The target, intermembrane phospholipid transport system binding protein MlaB from Haemophilus influenzae: MLNWDLQKNNDKITLFLFGELSRSTLLPMWQQRGVFLSASTLDKTIVEWNLSDLQHIDSAGFAALCDFLRECQKLNKTVRLVYPPKQLLTLADLFGLSDWIANFI

The starting antibody Fv: VH: EVQLVQSGAEVKKPGESLKISCKGSGYNFTKYSIGWVRQMPGKGLEWMGLILPRYDIIEYSPSFQGQVTISADKSITTAYLQWSSLKASDTAMYYCARDGYKPEEYGESWGQGTLVTVSS VL: DIVMTQTPLSSPVTLGQPASISCRSSQSLLFNKTHTFLSWLQQRPGQPPRLLIYEGSKLASGVPDRFSGSGAGTDFTLKISRVEAEDVGVYYCMQTLQTLHTFGGGTKVEIK

Computed backbone of the complex, before any changes:
Amino acid sequence: MLNWDLQKNNDKITLFLFGELSRSTLLPMWQQRGVFLSASTLDKTIVEWNLSDLQHIDSAGFAALCDFLRECQKLNKTVRLVYPPKQLLTLADLFGLSDWIANFI
Amino acid sequence: EVQLVQSGAEVKKPGESLKISCKGSGYNFTKYSIGWVRQMPGKGLEWMGLILPRYDIIEYSPSFQGQVTISADKSITTAYLQWSSLKASDTAMYYCARDGYKPEEYGESWGQGTLVTVSS
Amino acid sequence: DIVMTQTPLSSPVTLGQPASISCRSSQSLLFNKTHTFLSWLQQRPGQPPRLLIYEGSKLASGVPDRFSGSGAGTDFTLKISRVEAEDVGVYYCMQTLQTLHTFGGGTKVEIK
Repeated sequence: MLNWDLQKNNDKITLFLFGELSRSTLLPMWQQRGVFLSASTLDKTIVEWNLSDLQHIDSAGFAALCDFLRECQKLNKTVRLVYPPKQLLTLADLFGLSDWIANFI
Repeated sequence: EVQLVQSGAEVKKPGESLKISCKGSGYNFTKYSIGWVRQMPGKGLEWMGLILPRYDIIEYSPSFQGQVTISADKSITTAYLQWSSLKASDTAMYYCARDGYKPEEYGESWGQGTLVTVSS
Repeated sequence: DIVMTQTPLSSPVTLGQPASISCRSSQSLLFNKTHTFLSWLQQRPGQPPRLLIYEGSKLASGVPDRFSGSGAGTDFTLKISRVEAEDVGVYYCMQTLQTLHTFGGGTKVEIK
């Protein structure tokens, strides 16, 4: 199961991911992306994606996360990934995106 | 200018197969879900299922699981709904609808409908 | 599945008079305390559905302001302040909170 939450602080917005981000779990979050990736919701300069409670990610989940990161960049945000699981880093290497992902860490 | 253009009306006999189509244009086809909606004669709307082509994700409403197949061909931006063996109870209007990105887009884009008539 | 219950089934209305349609969901449609995933659709005879109201109360593009939506949580209302001949058709509420959307049973609005 995938759960997500958004927390606003004075300096940044943090998007938390919990559980599994995969082909079988990502669709509800994908459907809602216009809500949490809007300019009105992301009203701080820094957008942080906290992955400390993300237990599983597959190739579809990785692609979706990359799409979310690109949307944040299109909104001119400073985007960060914190606590990336090993699976994410392995997928980044597999897809030849390690250098790009490293820019967020 | 999102457009969803569906294939034409079909008259079929029970037991025949059928594949109807919904061609999307004016948007990035792979990043938006296409849902299929049934409307039986004189009845309301029923969400049958959807496909998100970017990740090849397909979901079916429980009453339609195993009854139809939803698919897409990304190269021609077309979604499909198909039956391997039609029943008279499949007689209905079928719409495709695009799930939106923004809240104002939910339920905004619909195909014109495909009437399927199944009778002896 | 979120069950959507719509009343009345039929609403015959004198031209120029108001109409009111109710919709109740089996679960709250409020997301993140700020977004309500309830839409109202209009289906004119022989036509596909058309979006009237999104997020419970916001008018879709090109929809006249005689249409209004209200409500929150599980109870929603669509109002037409002065029914015109072009408003004849069937109206549906739809939840989009879940990926598998569900519809109310529909309300037929007709001129008596």

The site was largely helical. VH CDR-H2 covered a hydrophobic patch formed by the target's L26, L27, W30, A60, A63 and A64, beside the acidic D67, while CDR-H3 and the VL loops met the target's Q31 to V35. Numbering is sequential along each chain, and residues without a VH or VL label belong to MlaB. All structures and outcomes were computed, and none was confirmed by experiment.

## Variant 1

In simulations of the complex, VH K31→F + VH Y55→F + VH Y101→F + VL H35→F bound more favorably than the starting design, and it became the parent sequence. VH F31 kept the backbone hydrogen bonds to W30 and R33 and added packing against W30 and D67. VH F55 stayed on the hydrophobic patch but gave up tyrosine's hydrogen bond to D67. VH F101 reached L37, and VL F35 still lay against V35. Added nonpolar contact probably helped, though no single swap could be credited.

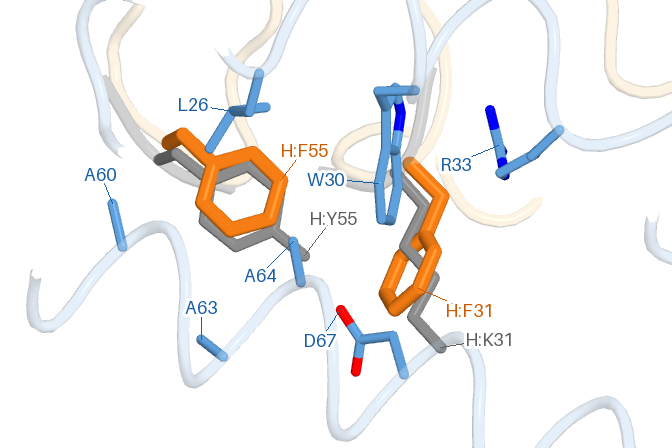
VH Y55→F and VH K31→F, with old side chains gray, new ones orange, and target residues including W30, R33 and D67 blue. Dashes in these pictures mark polar contacts in a single prediction; some don't hold up in repeat predictions, and the text doesn't count them.

## Variant 2

Predicted binding under VH F55→T + VH D56→Q + VL F31→Y + VL F35→V was severely impaired, and the parent sequence stayed. No reliable complex emerged. VH F55 had rested on L26, W30, A60 and A64, a surface that a small, polar threonine would cover poorly, although the other swaps may have contributed.

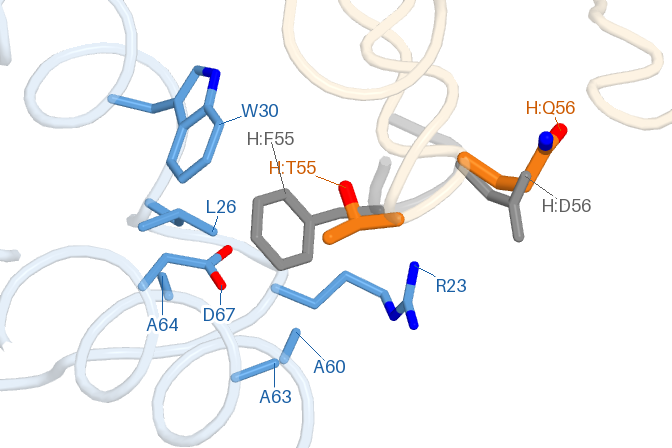
VH F55→T and VH D56→Q with target R23, L26, W30, A60 and A64.

## Variant 3

On this prediction, VH L50→Q + VH E59→M + VH Y106→Q + VL F31→H made binding weaker, and the variant was dropped. VH Q106 lost the tyrosine's hydrogen bond to the Q31 backbone, perhaps for lack of reach. VL H31 gained a hydrogen bond to the W4 backbone but left Q32 and V35. Contacts at VH 50 and 59 changed little.

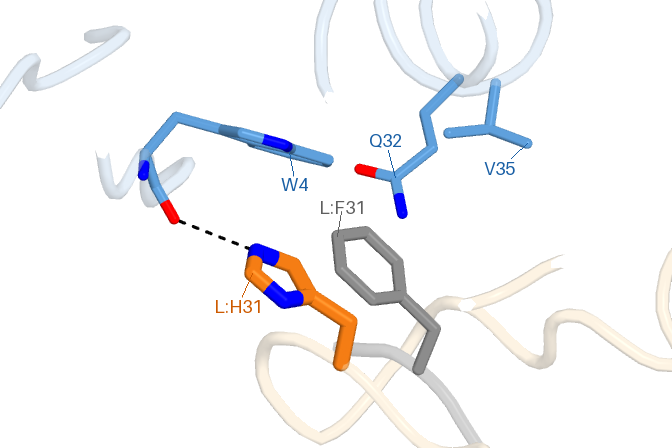
VL F31→H with target W4, Q32 and V35.

## Variant 4

In the modelled complex, VL F37→H bound about as favorably as the parent sequence, which was retained. Histidine traded packing on V35 for a hydrogen bond to Q32, while VL L97 lost its backbone bond to that same glutamine. The gains and losses apparently balanced.

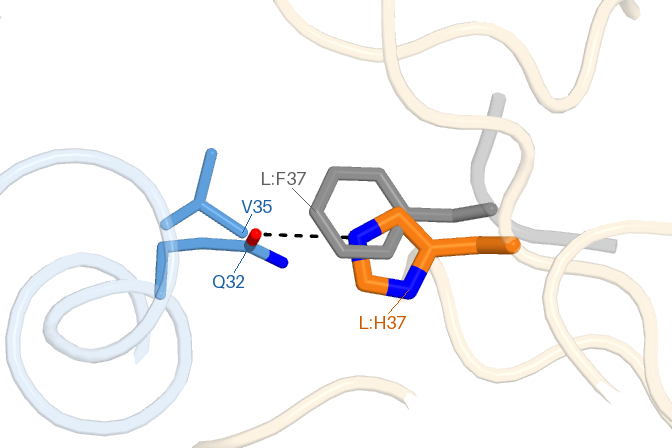
VL F37→H with target Q32 and V35.

## Variant 5

Computed binding under VH I57→V + VL F31→N + VL N32→K + VL T99→E was essentially preserved, and the swaps were not adopted. The shorter VH V57 kept L27 but lost L26, and VL E99 lost P28. VL N31 replaced aromatic packing with a hydrogen bond to Q32, while VL K32 bonded to N3 and the W4 backbone. New polar contacts may have offset the reduced packing.

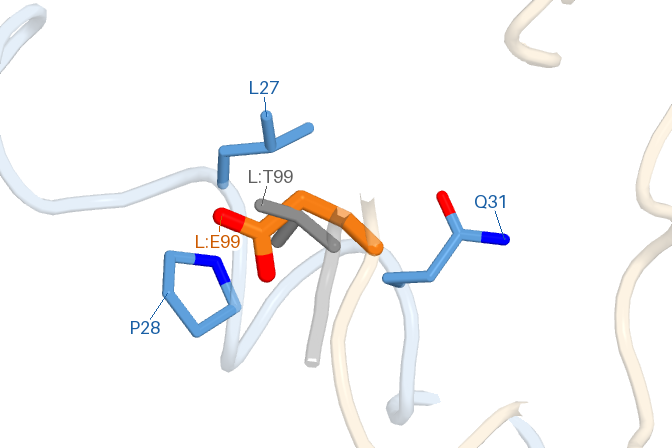
VL T99→E with target L27, P28 and Q31.

## Variant 6

VH R54→Y + VH E59→F + VL L97→T + VL T99→L was predicted to make binding much weaker and was discarded. The antibody could not be placed with confidence. Tyrosine could not reproduce the salt bridge from VH R54 to D67, and bulkier residues at VH 59 and VL 99 may have crowded L27, which both positions had touched.

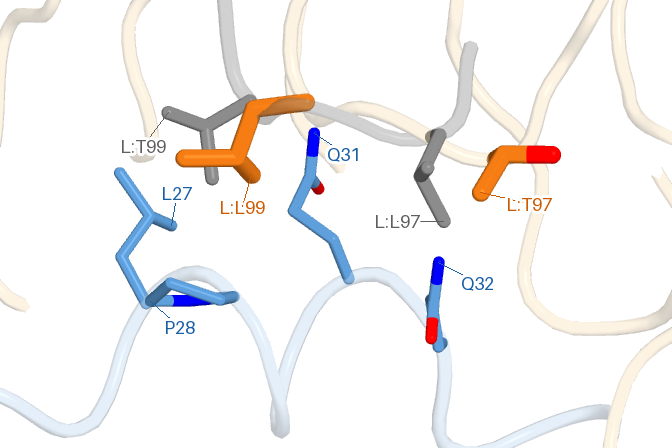
VL T99→L and VL L97→T with target L27, P28, Q31 and Q32.

## Variant 7

In simulations, VH F55→I + VH D56→E + VH K102→T + VH Y106→I bound far less favorably than the parent sequence and was set aside. It gave no dependable geometry. The swaps removed both the ring on the W30 patch and the tyrosine that bonded to the Q31 backbone. Isoleucine, hydrophobic but branched and without a hydroxyl, plausibly replaced neither.

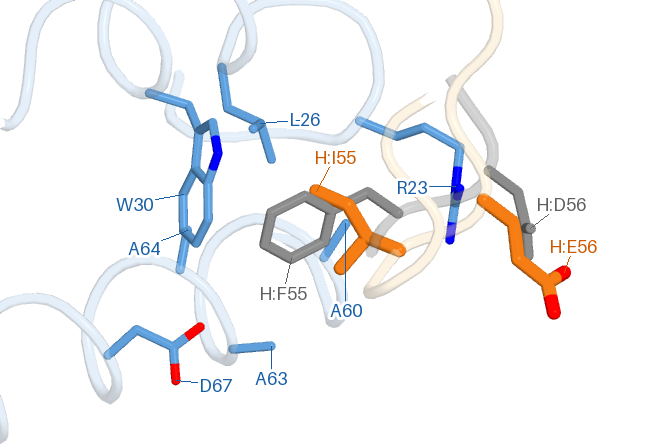
VH F55→I and VH D56→E with target R23, L26, W30, A60 and A64.

## Variant 8

Predicted binding under VH K102→H was improved, making this the parent sequence. Lysine had only grazed G34, and histidine only grazed G34 and S38, so direct contacts did not explain the gain. Elsewhere VH P103 met V35 and VL F37 met Q32, while VL F31 left V35, suggesting that the loops had settled differently.

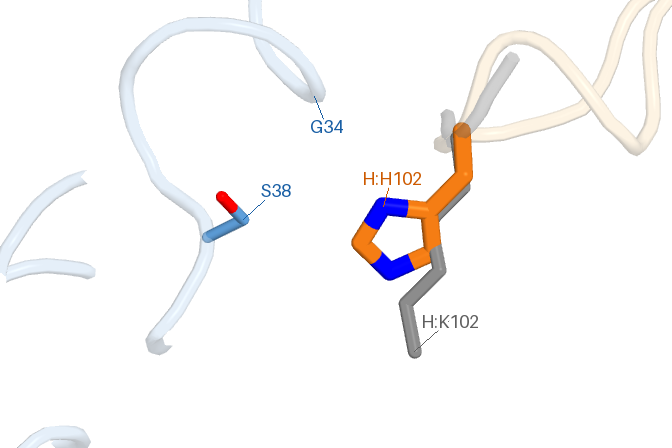
VH K102→H with target G34 and S38.

## Variant 9

On this prediction, VH F31→M + VH L50→V + VL F35→L + VL F37→P made little difference to binding, and the parent sequence stood. VH M31 reproduced the phenylalanine's backbone bonds and its packing on W30 and D67, and VL L35 still met V35, so neither position seemed to need a ring. VH V50 drew back from L27, and VL P37 lost Q32 and V35, without net cost.

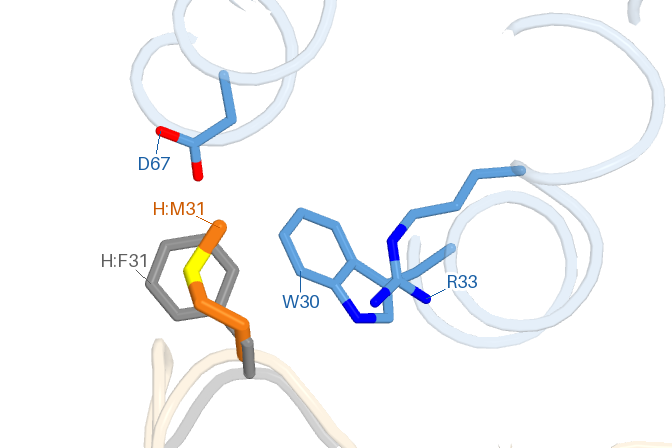
VH F31→M with target W30, R33 and D67.

## Variant 10

In the modelled complex, VH F101→Y + VH H102→R + VL K58→N + VL A60→V bound about as well as the parent sequence and was not kept. VH Y101 left L37 and hydrogen-bonded to E71. VH R102 formed a salt bridge with E71 but sat near the positive K74, and that repulsion, with the cost of shedding water, may have cancelled the benefit. Neither VL position made lasting target contact.

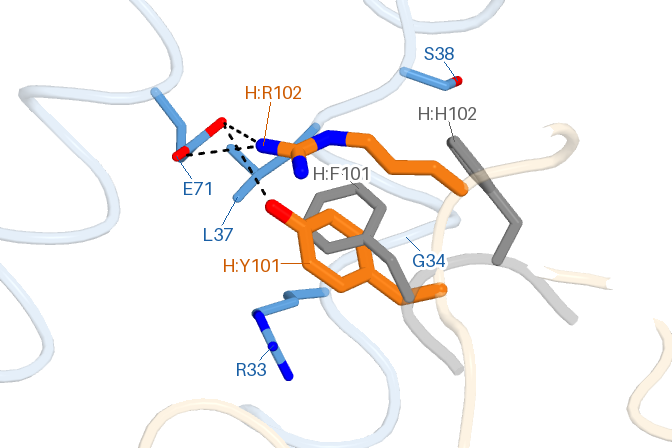
VH F101→Y and VH H102→R with target R33, G34, L37 and E71.

## Variant 11

Computed binding under VH F101→S was roughly preserved, leaving the parent sequence unchanged. Serine lost the packing on G34 and L37 but still touched R33 and kept the backbone-to-backbone hydrogen bond with G34. As a lone swap, it indicated that the ring was dispensable in this background.

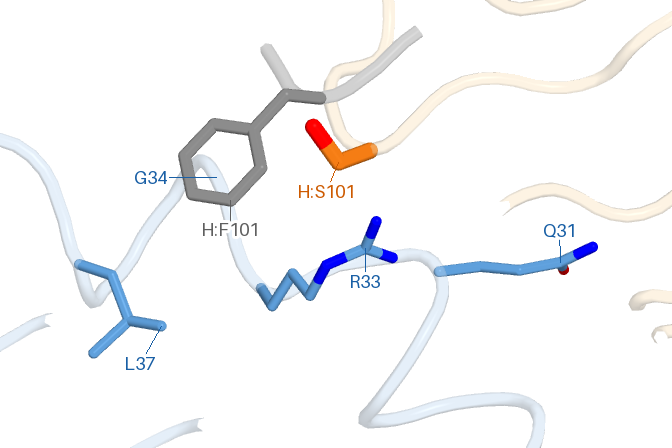
VH F101→S with target R33, G34 and L37.

## Variant 12

VH F31→N + VH S33→Y + VH R54→M + VH I57→W was predicted to weaken binding greatly and was abandoned. No trustworthy arrangement was found. The swaps removed the VH F31 ring from W30 and the VH R54 charge from D67. They also put large aromatics where VH S33 had bonded to Q31 and VH I57 had fitted against L26 and L27, possibly overfilling the interface.

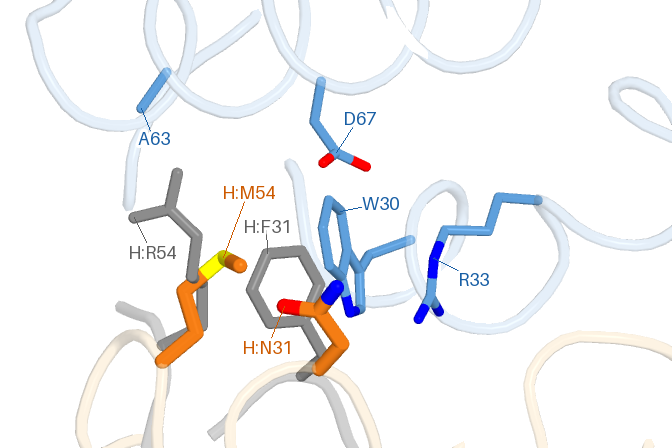
VH F31→N and VH R54→M with target W30, R33, A63 and D67.

## Variant 13

In simulations, VH F101→H + VH H102→Y + VL F37→V + VL T99→M bound far less favorably than the parent sequence, which remained in place. Yet VH H101 hydrogen-bonded to R33, VH Y102 lay against G34 and S38, and VL M99 kept threonine's partners. VL V37 lost Q32 and V35, and VH F31 lost its backbone bond to R33. Since variant 9 had tolerated losing the VL 37 contacts, the size of the drop was not well explained.

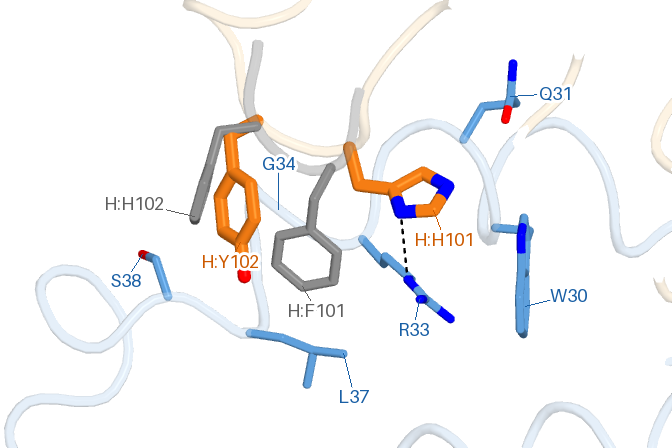
VH F101→H and VH H102→Y with target Q31, R33, G34 and S38.

## Variant 14

Modelled binding under VH F31→V + VH S33→P + VH L52→Y + VH F55→M was heavily impaired, and nothing was carried forward. The complex was too uncertain to read. VH F31, VH L52 and VH F55 had all pressed against W30, so reshaping them together probably spoiled the fit around its indole. Proline at VH 33 may also have distorted the loop.

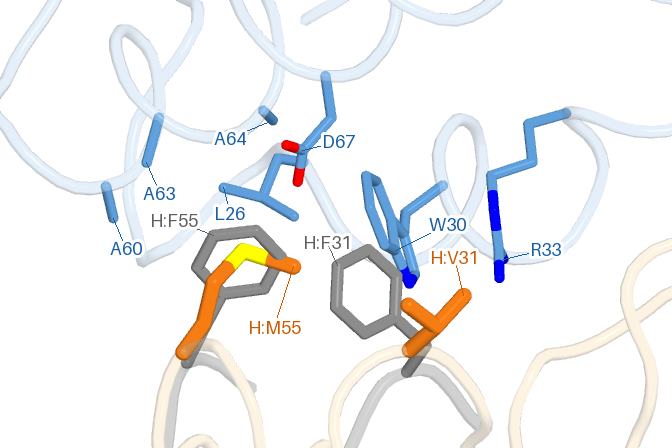
VH F55→M and VH F31→V with target L26, W30, R33 and D67.

## Variant 15

On this prediction, VL F31→V + VL K33→N + VL L100→Q + VL H101→Y made binding stronger, and the variant became the parent sequence. VL V31 rested on V35, whereas phenylalanine had met W4 and Q32. VL Y101 newly brushed Q31, while VL 33 and 100 still had no stable target contact. Hydrogen bonds from VH S33 to Q31 and from VH F101 to G34 disappeared, so the contacts offered no clear reason for the gain.

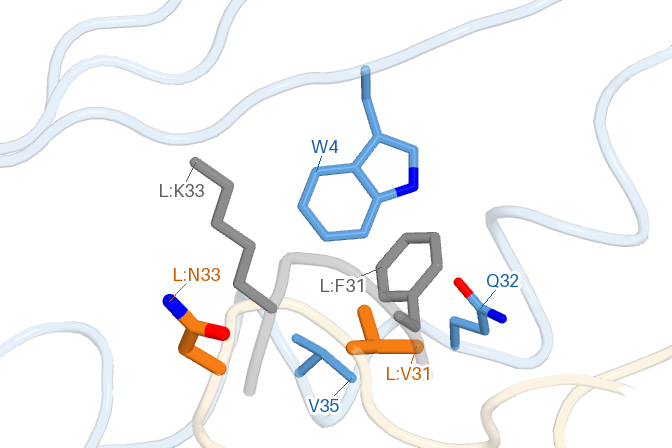
VL F31→V and VL K33→N with target W4, Q32 and V35.

## The resulting design

The best design overall combined the swaps of variants 1, 8 and 15: VH: EVQLVQSGAEVKKPGESLKISCKGSGYNFTFYSIGWVRQMPGKGLEWMGLILPRFDIIEYSPSFQGQVTISADKSITTAYLQWSSLKASDTAMYYCARDGFHPEEYGESWGQGTLVTVSS VL: DIVMTQTPLSSPVTLGQPASISCRSSQSLLVNNTFTFLSWLQQRPGQPPRLLIYEGSKLASGVPDRFSGSGAGTDFTLKISRVEAEDVGVYYCMQTLQTQYTFGGGTKVEIK

Its interface was modelled with confidence, and it was predicted to bind far better than the starting antibody.

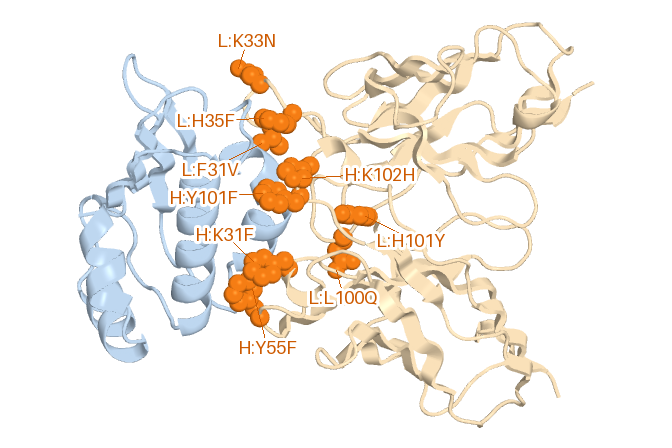
The whole final complex, with MlaB pale blue, the antibody pale orange, and side chains that differ from the start as orange spheres.

The predictions favored a close nonpolar fit around the target's L27 and W30. VH 55 carried phenylalanine on the hydrophobic patch, supported by VH L52, isoleucine or valine at VH 57, and phenylalanine or methionine at VH 31. Around this core, VH R54 paired its positive charge with D67, VH Y106 bonded to the Q31 backbone, the VL L97 backbone bonded to Q32, and VL T99 fitted against L27, P28 and Q31.

The rim was more permissive. Histidine was favored over lysine at VH 102, while VH 101, VL 31 and VL 37 accepted varied side chains, and added polar contacts with E71 or the target's amino terminus brought no net gain. The predictions argued against a nonaromatic VH 55, an uncharged VH 54, loss of VH Y106, large aromatics at VH 52, 57 or 59, and leucine or methionine at VL 99, though each caution came from variants carrying several swaps.